A binder for this thioredoxin from Mollicutes had to cover a chemically mixed site, built largely from loops. A tryptophan, a proline and isoleucines offered nonpolar surface, while an arginine, an aspartate, a serine and stretches of backbone called for polar partners. The problem was to bury the first kind of group without leaving the second unpaired.

Target sequence: MVKKITEQEFENERIGTILVDFYADWCGPCKMVSPIVDELSEDNNDIAFRKVNVDEEANLAIRYNVRSIPTLILFKEGKEVDRVVGFAPKQKLQSWLDSHK

Starting minibinder: SNNSNYSKPERERMGEEILREIERLFEEEKELSEEEKREVLEMLKHMAEGLPPEEMAEKLRKWLKGLDEKDKDLRKLLKIAIKVVEKVIKRHQ

Co-folded model of the target and the binder:
Amino acid sequence: MVKKITEQEFENERIGTILVDFYADWCGPCKMVSPIVDELSEDNNDIAFRKVNVDEEANLAIRYNVRSIPTLILFKEGKEVDRVVGFAPKQKLQSWLDSHK
Amino acid sequence: SNNSNYSKPERERMGEEILREIERLFEEEKELSEEEKREVLEMLKHMAEGLPPEEMAEKLRKWLKGLDEKDKDLRKLLKIAIKVVEKVIKRHQ
């Protein structure tokens, strides 16, 4: 299962490739994306998968200008390299991840 | 004030009213980014579908409070949204 992290935990994990799922418990499409991200985390061992609840970590969401959820942001060595806004099926997300390898 | 006194049909009707008015007002903002308006509207839709109006207003106010003053466009969109949500709440009280 994908680990939920705080802003401080995010700041402490700035090495390697990390995908962060920005979500909220009240967000219907976020619930549809969650199992897809779980599957991707099992299929992509070279990427750290994390999730951030925007109600609990509003400042982090604001810092990265998350204006809609779900939003998946890919970080490499602490820097955002790309993002996907809104629902997307697994095949699309896997191809997206592959394009950044 | 976490208050969910509305029935599910009432909350759905209020949400639809909120979104319709916000969408109309966002359309009037011709100088703002269409991408930013679209993204904010999608967030507002998810909020309206998943939250009572008072909680929606509370979360929008928190979002606005956290923004830098340089984020003028987003701040304007959020101010519009908050005003509509508050108006609809008052209308149904």

All structures and outcomes here were computed, and the binding judgments describe predicted interface quality that no experiment has checked.

In the starting model, the binder's Glu36, Glu39, Met43, Trp63 and Leu74 surrounded the target's Arg67. The binder's His46, Met47, Leu51 and Lys59 lay against the target's Trp26, and Lys59 also formed a salt bridge with the target's Asp55. Each step edited the best design so far, initially this one, and was compared with it.

The first step was L74Q, which per the model probably impaired recognition of the target severely. The binder's Leu74, in helix 4, had rested against the target's Arg67, and with glutamine the binder could not be placed reliably. Arginine has a hydrocarbon stem beneath its charged tip, and a polar amide may have been a poor cover for it.

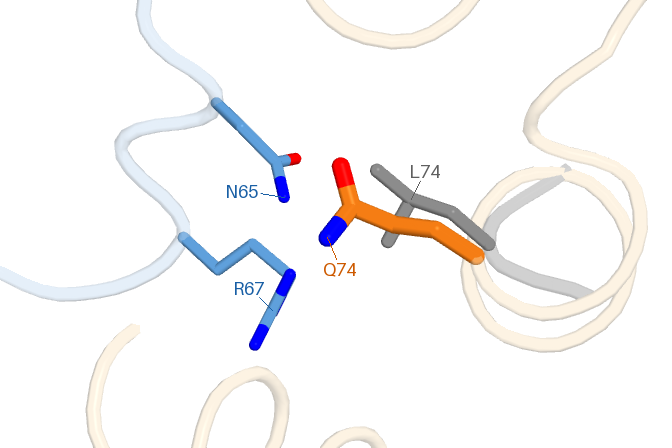
L74Q laid onto the earlier pose near the target's Asn65 and Arg67, with the old side chain gray, the new one orange and target residues blue. Each close-up shows one of several predicted models, with close polar atoms joined by dashes; the text follows the consensus of the predictions, so the two can differ.

The H46F variant was predicted to bind about as well as the best design so far and was not kept. In binder helix 2, phenylalanine touched the target's Trp26 and Pro29 just as histidine had, suggesting that either ring could cover them. The binder's Glu42 gained a hydrogen bond to the target's Ser68, and its Met43 reached Trp26, without apparent net benefit.

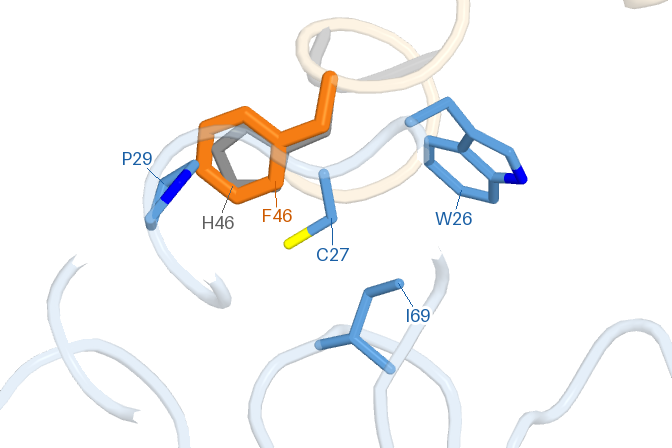
H46F beside the target's Trp26, Cys27, Pro29 and Ile69.

Following E39W, predicted binding was greatly reduced. Glu39, in binder helix 2, had lain along the target's Arg67 and formed a salt bridge with it. The variant yielded no trustworthy complex, plausibly because tryptophan removed the complementary charge and added a bulky ring.

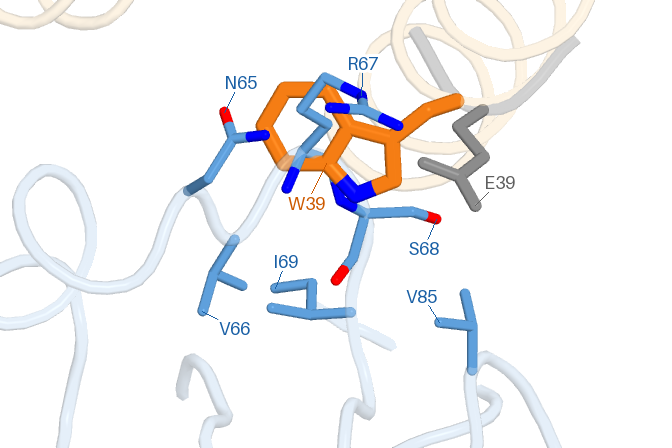
E39W overlaid on the earlier pose, with the target's Asn65 through Ile69 and Val85.

With W63I applied, binding was expected to fall steeply. Trp63, in binder helix 3, had spanned the target's Ile62 and Arg67, and the binding mode became uncertain without it. Isoleucine is also nonpolar, so the reach and flat face of the indole ring probably mattered more than hydrophobicity alone.

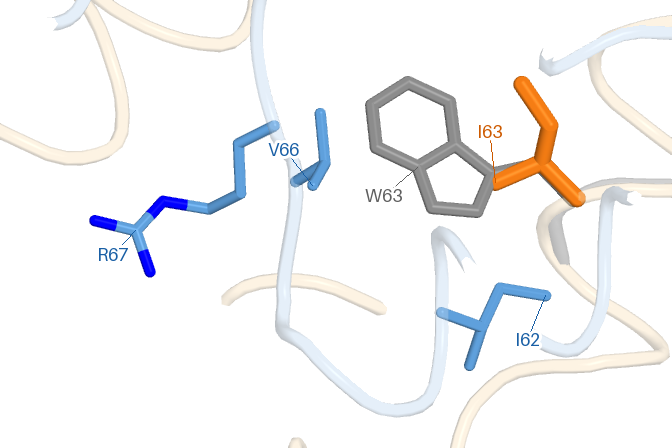
W63I superimposed on the earlier pose, near the target's Ile62, Val66 and Arg67.

The next step combined M43Q and W63A, which per the model probably left recognition much poorer. Met43, in binder helix 2, had contacted the target's Arg67, Ser68 and Ile69. Making it polar while cutting Trp63 down to a methyl group left no dependable arrangement of the two chains. Losing Trp63 had already been costly, so the contribution of glutamine remained unknown.

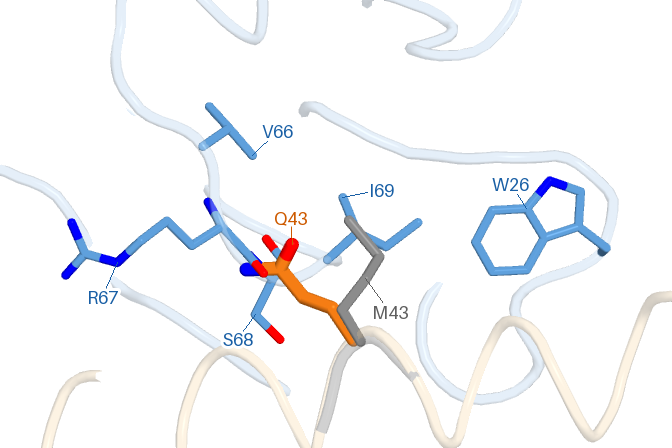
M43Q laid onto the earlier pose, with the target's Trp26 and Val66 through Ile69.

The M43Y variant was computed to bind far more weakly than the best design so far. Its position on the target was unresolved, so no new contacts could be read. Flexible methionine had fitted along the target's Arg67 to Ile69, where a rigid, wider tyrosine ring may have lacked room.

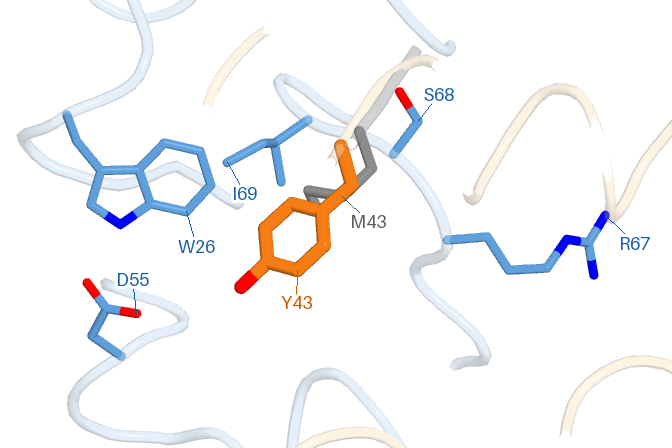
M43Y overlaid on the earlier pose, near the target's Trp26, Asp55, Arg67, Ser68 and Ile69.

Following E36I, modelled binding was enhanced, and the variant became the best design so far. Both residues at this position in binder helix 2 touched the target's Arg67, so the contacts alone did not explain the gain. Glu36 had made no salt bridge, however, and isoleucine may have suited the arginine's nonpolar stem better.

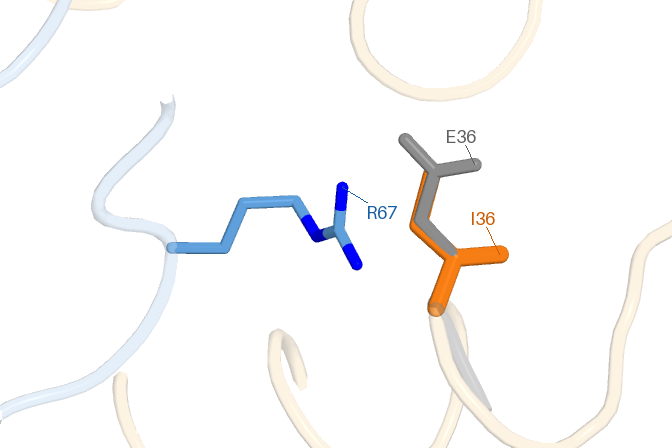
E36I next to the target's Arg67.

With E42N and H46N applied together, predicted binding improved, and both edits were carried forward alongside Ile36. In binder helix 2, Glu42 had only grazed the target's Ser68, whereas Asn42 hydrogen-bonded to it. Asn46 gave up histidine's contact with the target's Trp26, stayed against Pro29 and formed a hydrogen bond to the backbone of Ile69. Short amides seemed well matched to this loop's polar groups, although neither edit could be credited separately.

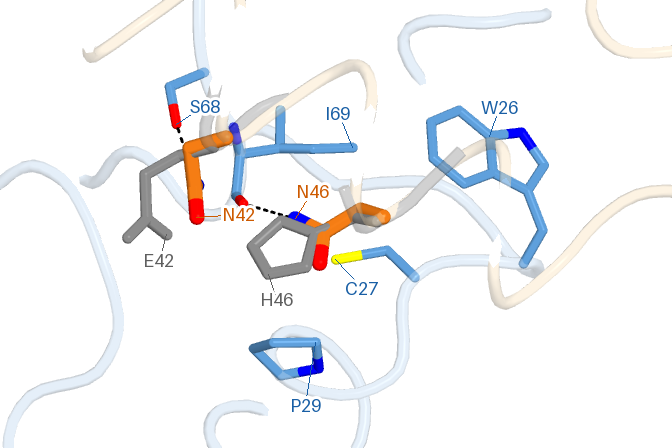
E42N and H46N with the target's Trp26, Cys27, Pro29, Ser68 and Ile69.

Per the model, I36N probably weakened recognition, so Ile36 stayed. Asparagine replaced isoleucine's nonpolar contact with a hydrogen bond to the target's Arg67. Elsewhere, the binder's Glu39 gained contact with the target's Ser68, while the binder's Leu67, in a loop, lost contact with the target's Ile62. As in the comparison with glutamate, nonpolar cover appeared more valuable here than a polar group.

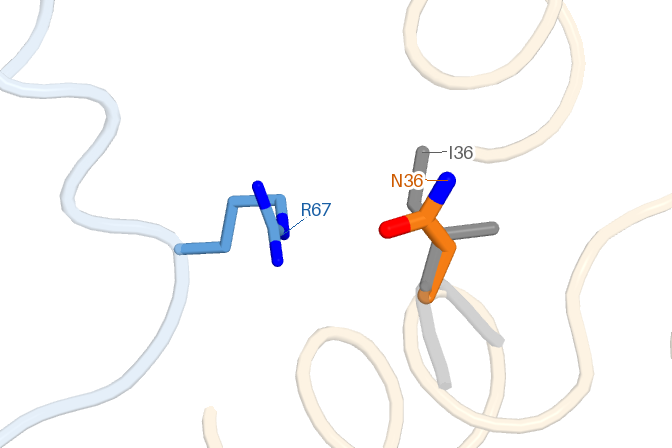
I36N beside the target's Arg67.

The N46K variant was predicted to be a much weaker binder than the best design so far. Asn46 had sat against the target's Pro29 and bonded to the Ile69 backbone, and lysine left the docking in doubt. Lost bonding alone seemed an incomplete explanation, since histidine and phenylalanine had managed without it. A long, charged side chain was perhaps hard to bury there.

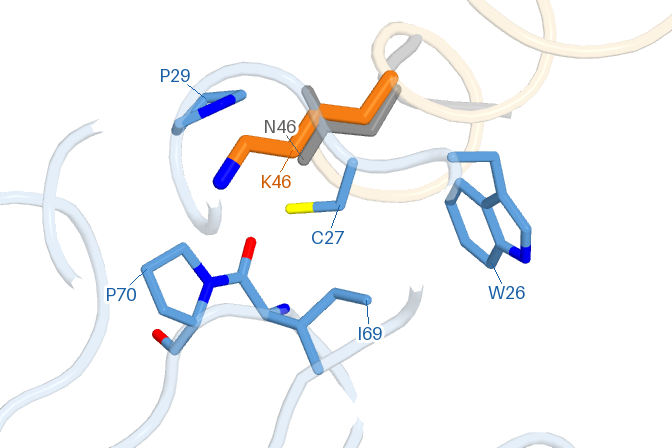
N46K superimposed on the earlier pose, with the target's Trp26, Cys27, Pro29, Ile69 and Pro70.

Following E39R and K62R, computed binding dropped sharply, and no convincing complex emerged. The first edit turned the salt-bridge partner of the target's Arg67 into a like charge. The second replaced Lys62, in binder helix 3, which had hydrogen-bonded to the backbone of the target's Asp55. Repulsion was a plausible cause, but the pair could not be disentangled.

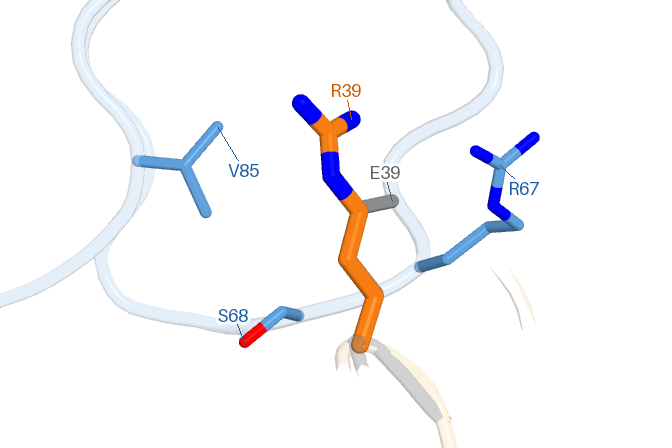
E39R laid onto the earlier pose, near the target's Arg67, Ser68 and Val85.

With E39H and N46W applied, binding was expected to be greatly reduced. Histidine removed the binder's negative charge opposite the target's Arg67, and tryptophan put a large ring where asparagine had met the target's Pro29 and Ile69 backbone. The model found no firm placement, and either change could have been responsible.

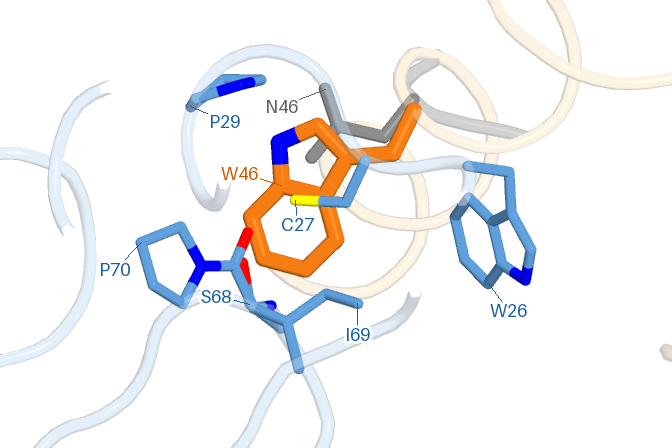
N46W overlaid on the earlier pose, with the target's Trp26, Cys27, Pro29, Ser68, Ile69 and Pro70.

Per the model, I36E with N46S probably impaired recognition badly. The restored Glu36 still touched the target's Arg67. Ser46 touched the target's Trp26 but made neither the Pro29 contact nor the Ile69 backbone bond, perhaps being too short. The binder's Leu67 also left the target's Ile62. Undoing the earlier gain at position 36 presumably contributed, leaving serine's share uncertain.

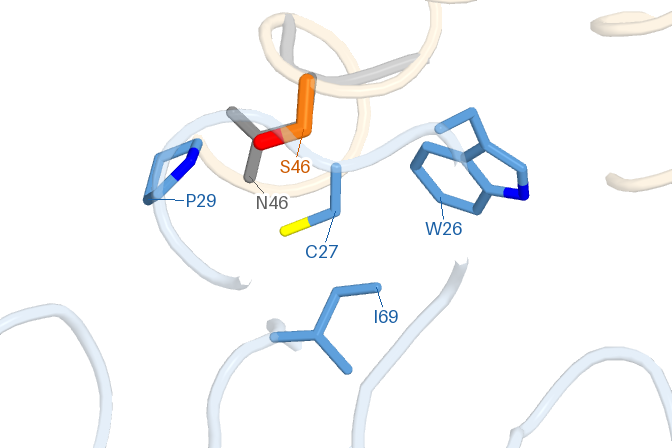
N46S beside the target's Trp26, Cys27, Pro29 and Ile69.

The K62L variant was modelled as binding more weakly than the best design so far. The binder's Lys62 had donated a hydrogen bond to the backbone of the target's Asp55, whereas leucine made no consistent contact. Lysine's length and charged tip probably suited this acidic neighbourhood better.

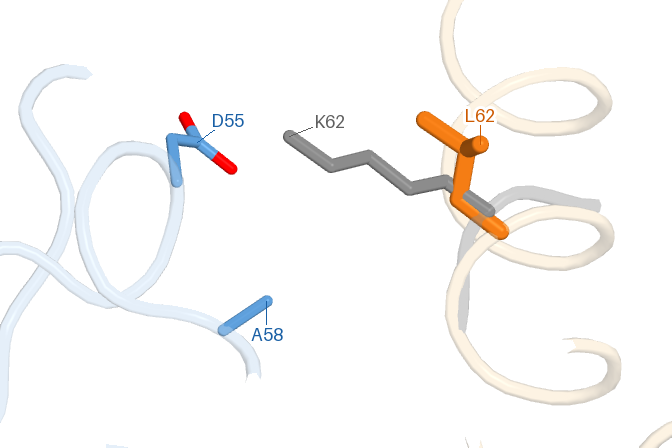
K62L near the target's Asp55 and Ala58.

Following N42Y and L74E, predicted binding was much reduced. Tyr42 lay against the target's Ser68 and Gly86 in place of asparagine's hydrogen bond to Ser68. Glu74 kept contact with the target's Arg67 and added a salt bridge, but the binder's Glu39 no longer lay along that arginine, and its Leu67 lost the target's Ile62. The new charge pair evidently did not offset the losses, though neither edit was tested alone.

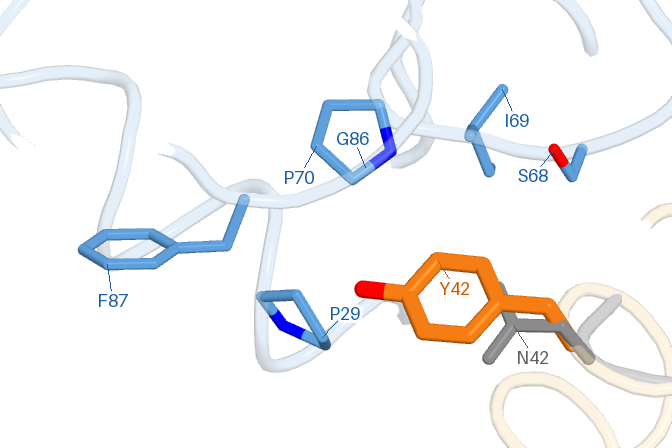
N42Y with the target's Pro29, Ser68, Ile69, Pro70, Gly86 and Phe87.

With G66F applied, binding was expected to weaken drastically. Gly66, in binder helix 3, had only brushed the target's Ile62, and the variant had no well-defined bound position. What looked like space for a nonpolar contact may have been too narrow for a phenyl ring.

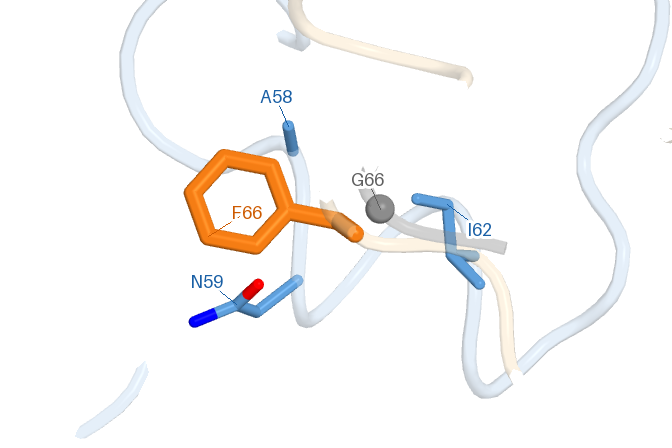
G66F superimposed on the earlier pose, near the target's Ala58, Asn59 and Ile62.

Per the model, G66N probably left recognition about intact, and it was not adopted. Asparagine skimmed the target's Ala58 as well as Ile62, suggesting room for a modest side chain. The binder's Lys62 lost its bond to the target's Asp55 backbone without an overall penalty, so that bond may not have been the whole reason lysine outperformed leucine.

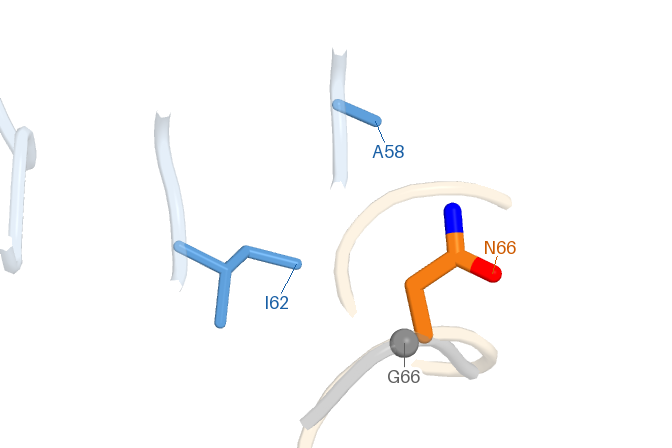
G66N beside the target's Ala58 and Ile62.

The best design overall carried E36I, E42N and H46N. It was predicted to bind far better than the starting design, with a confidently modelled interface.

Final minibinder: SNNSNYSKPERERMGEEILREIERLFEEEKELSEEIKREVLNMLKNMAEGLPPEEMAEKLRKWLKGLDEKDKDLRKLLKIAIKVVEKVIKRHQ

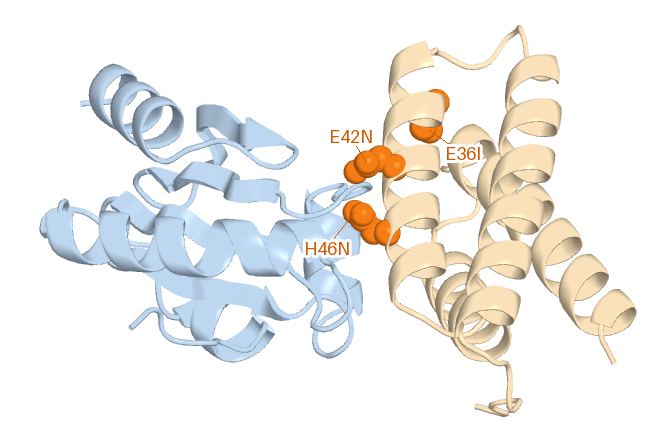
The final complex, with the target pale blue, the binder pale orange and the side chains changed from the start as orange spheres.

The predictions favored a binder that enclosed the target's Arg67 with nonpolar side chains and one acidic partner. On this scaffold, that meant isoleucine at 36, flexible methionine at 43, a broad tryptophan at 63, leucine at 74 and glutamate at 39. Along the target's Ser68 and Ile69, they favored the short amides of binder Asn42 and Asn46 as a pair. The binder's Lys62 was preferred to leucine near the target's Asp55. The binder's Met47, Leu51 and Lys59 covered the target's Trp26, and its Leu67 met the target's Ile62, but these positions were never varied.

The models argued against bulky rings at binder positions 39, 43 and 66, lysine at 46, a smaller side chain at 63, and polar replacements at 36 and 74. They favored preserving close packing over adding hydrogen bonds or salt bridges to the target's Arg67 at its expense.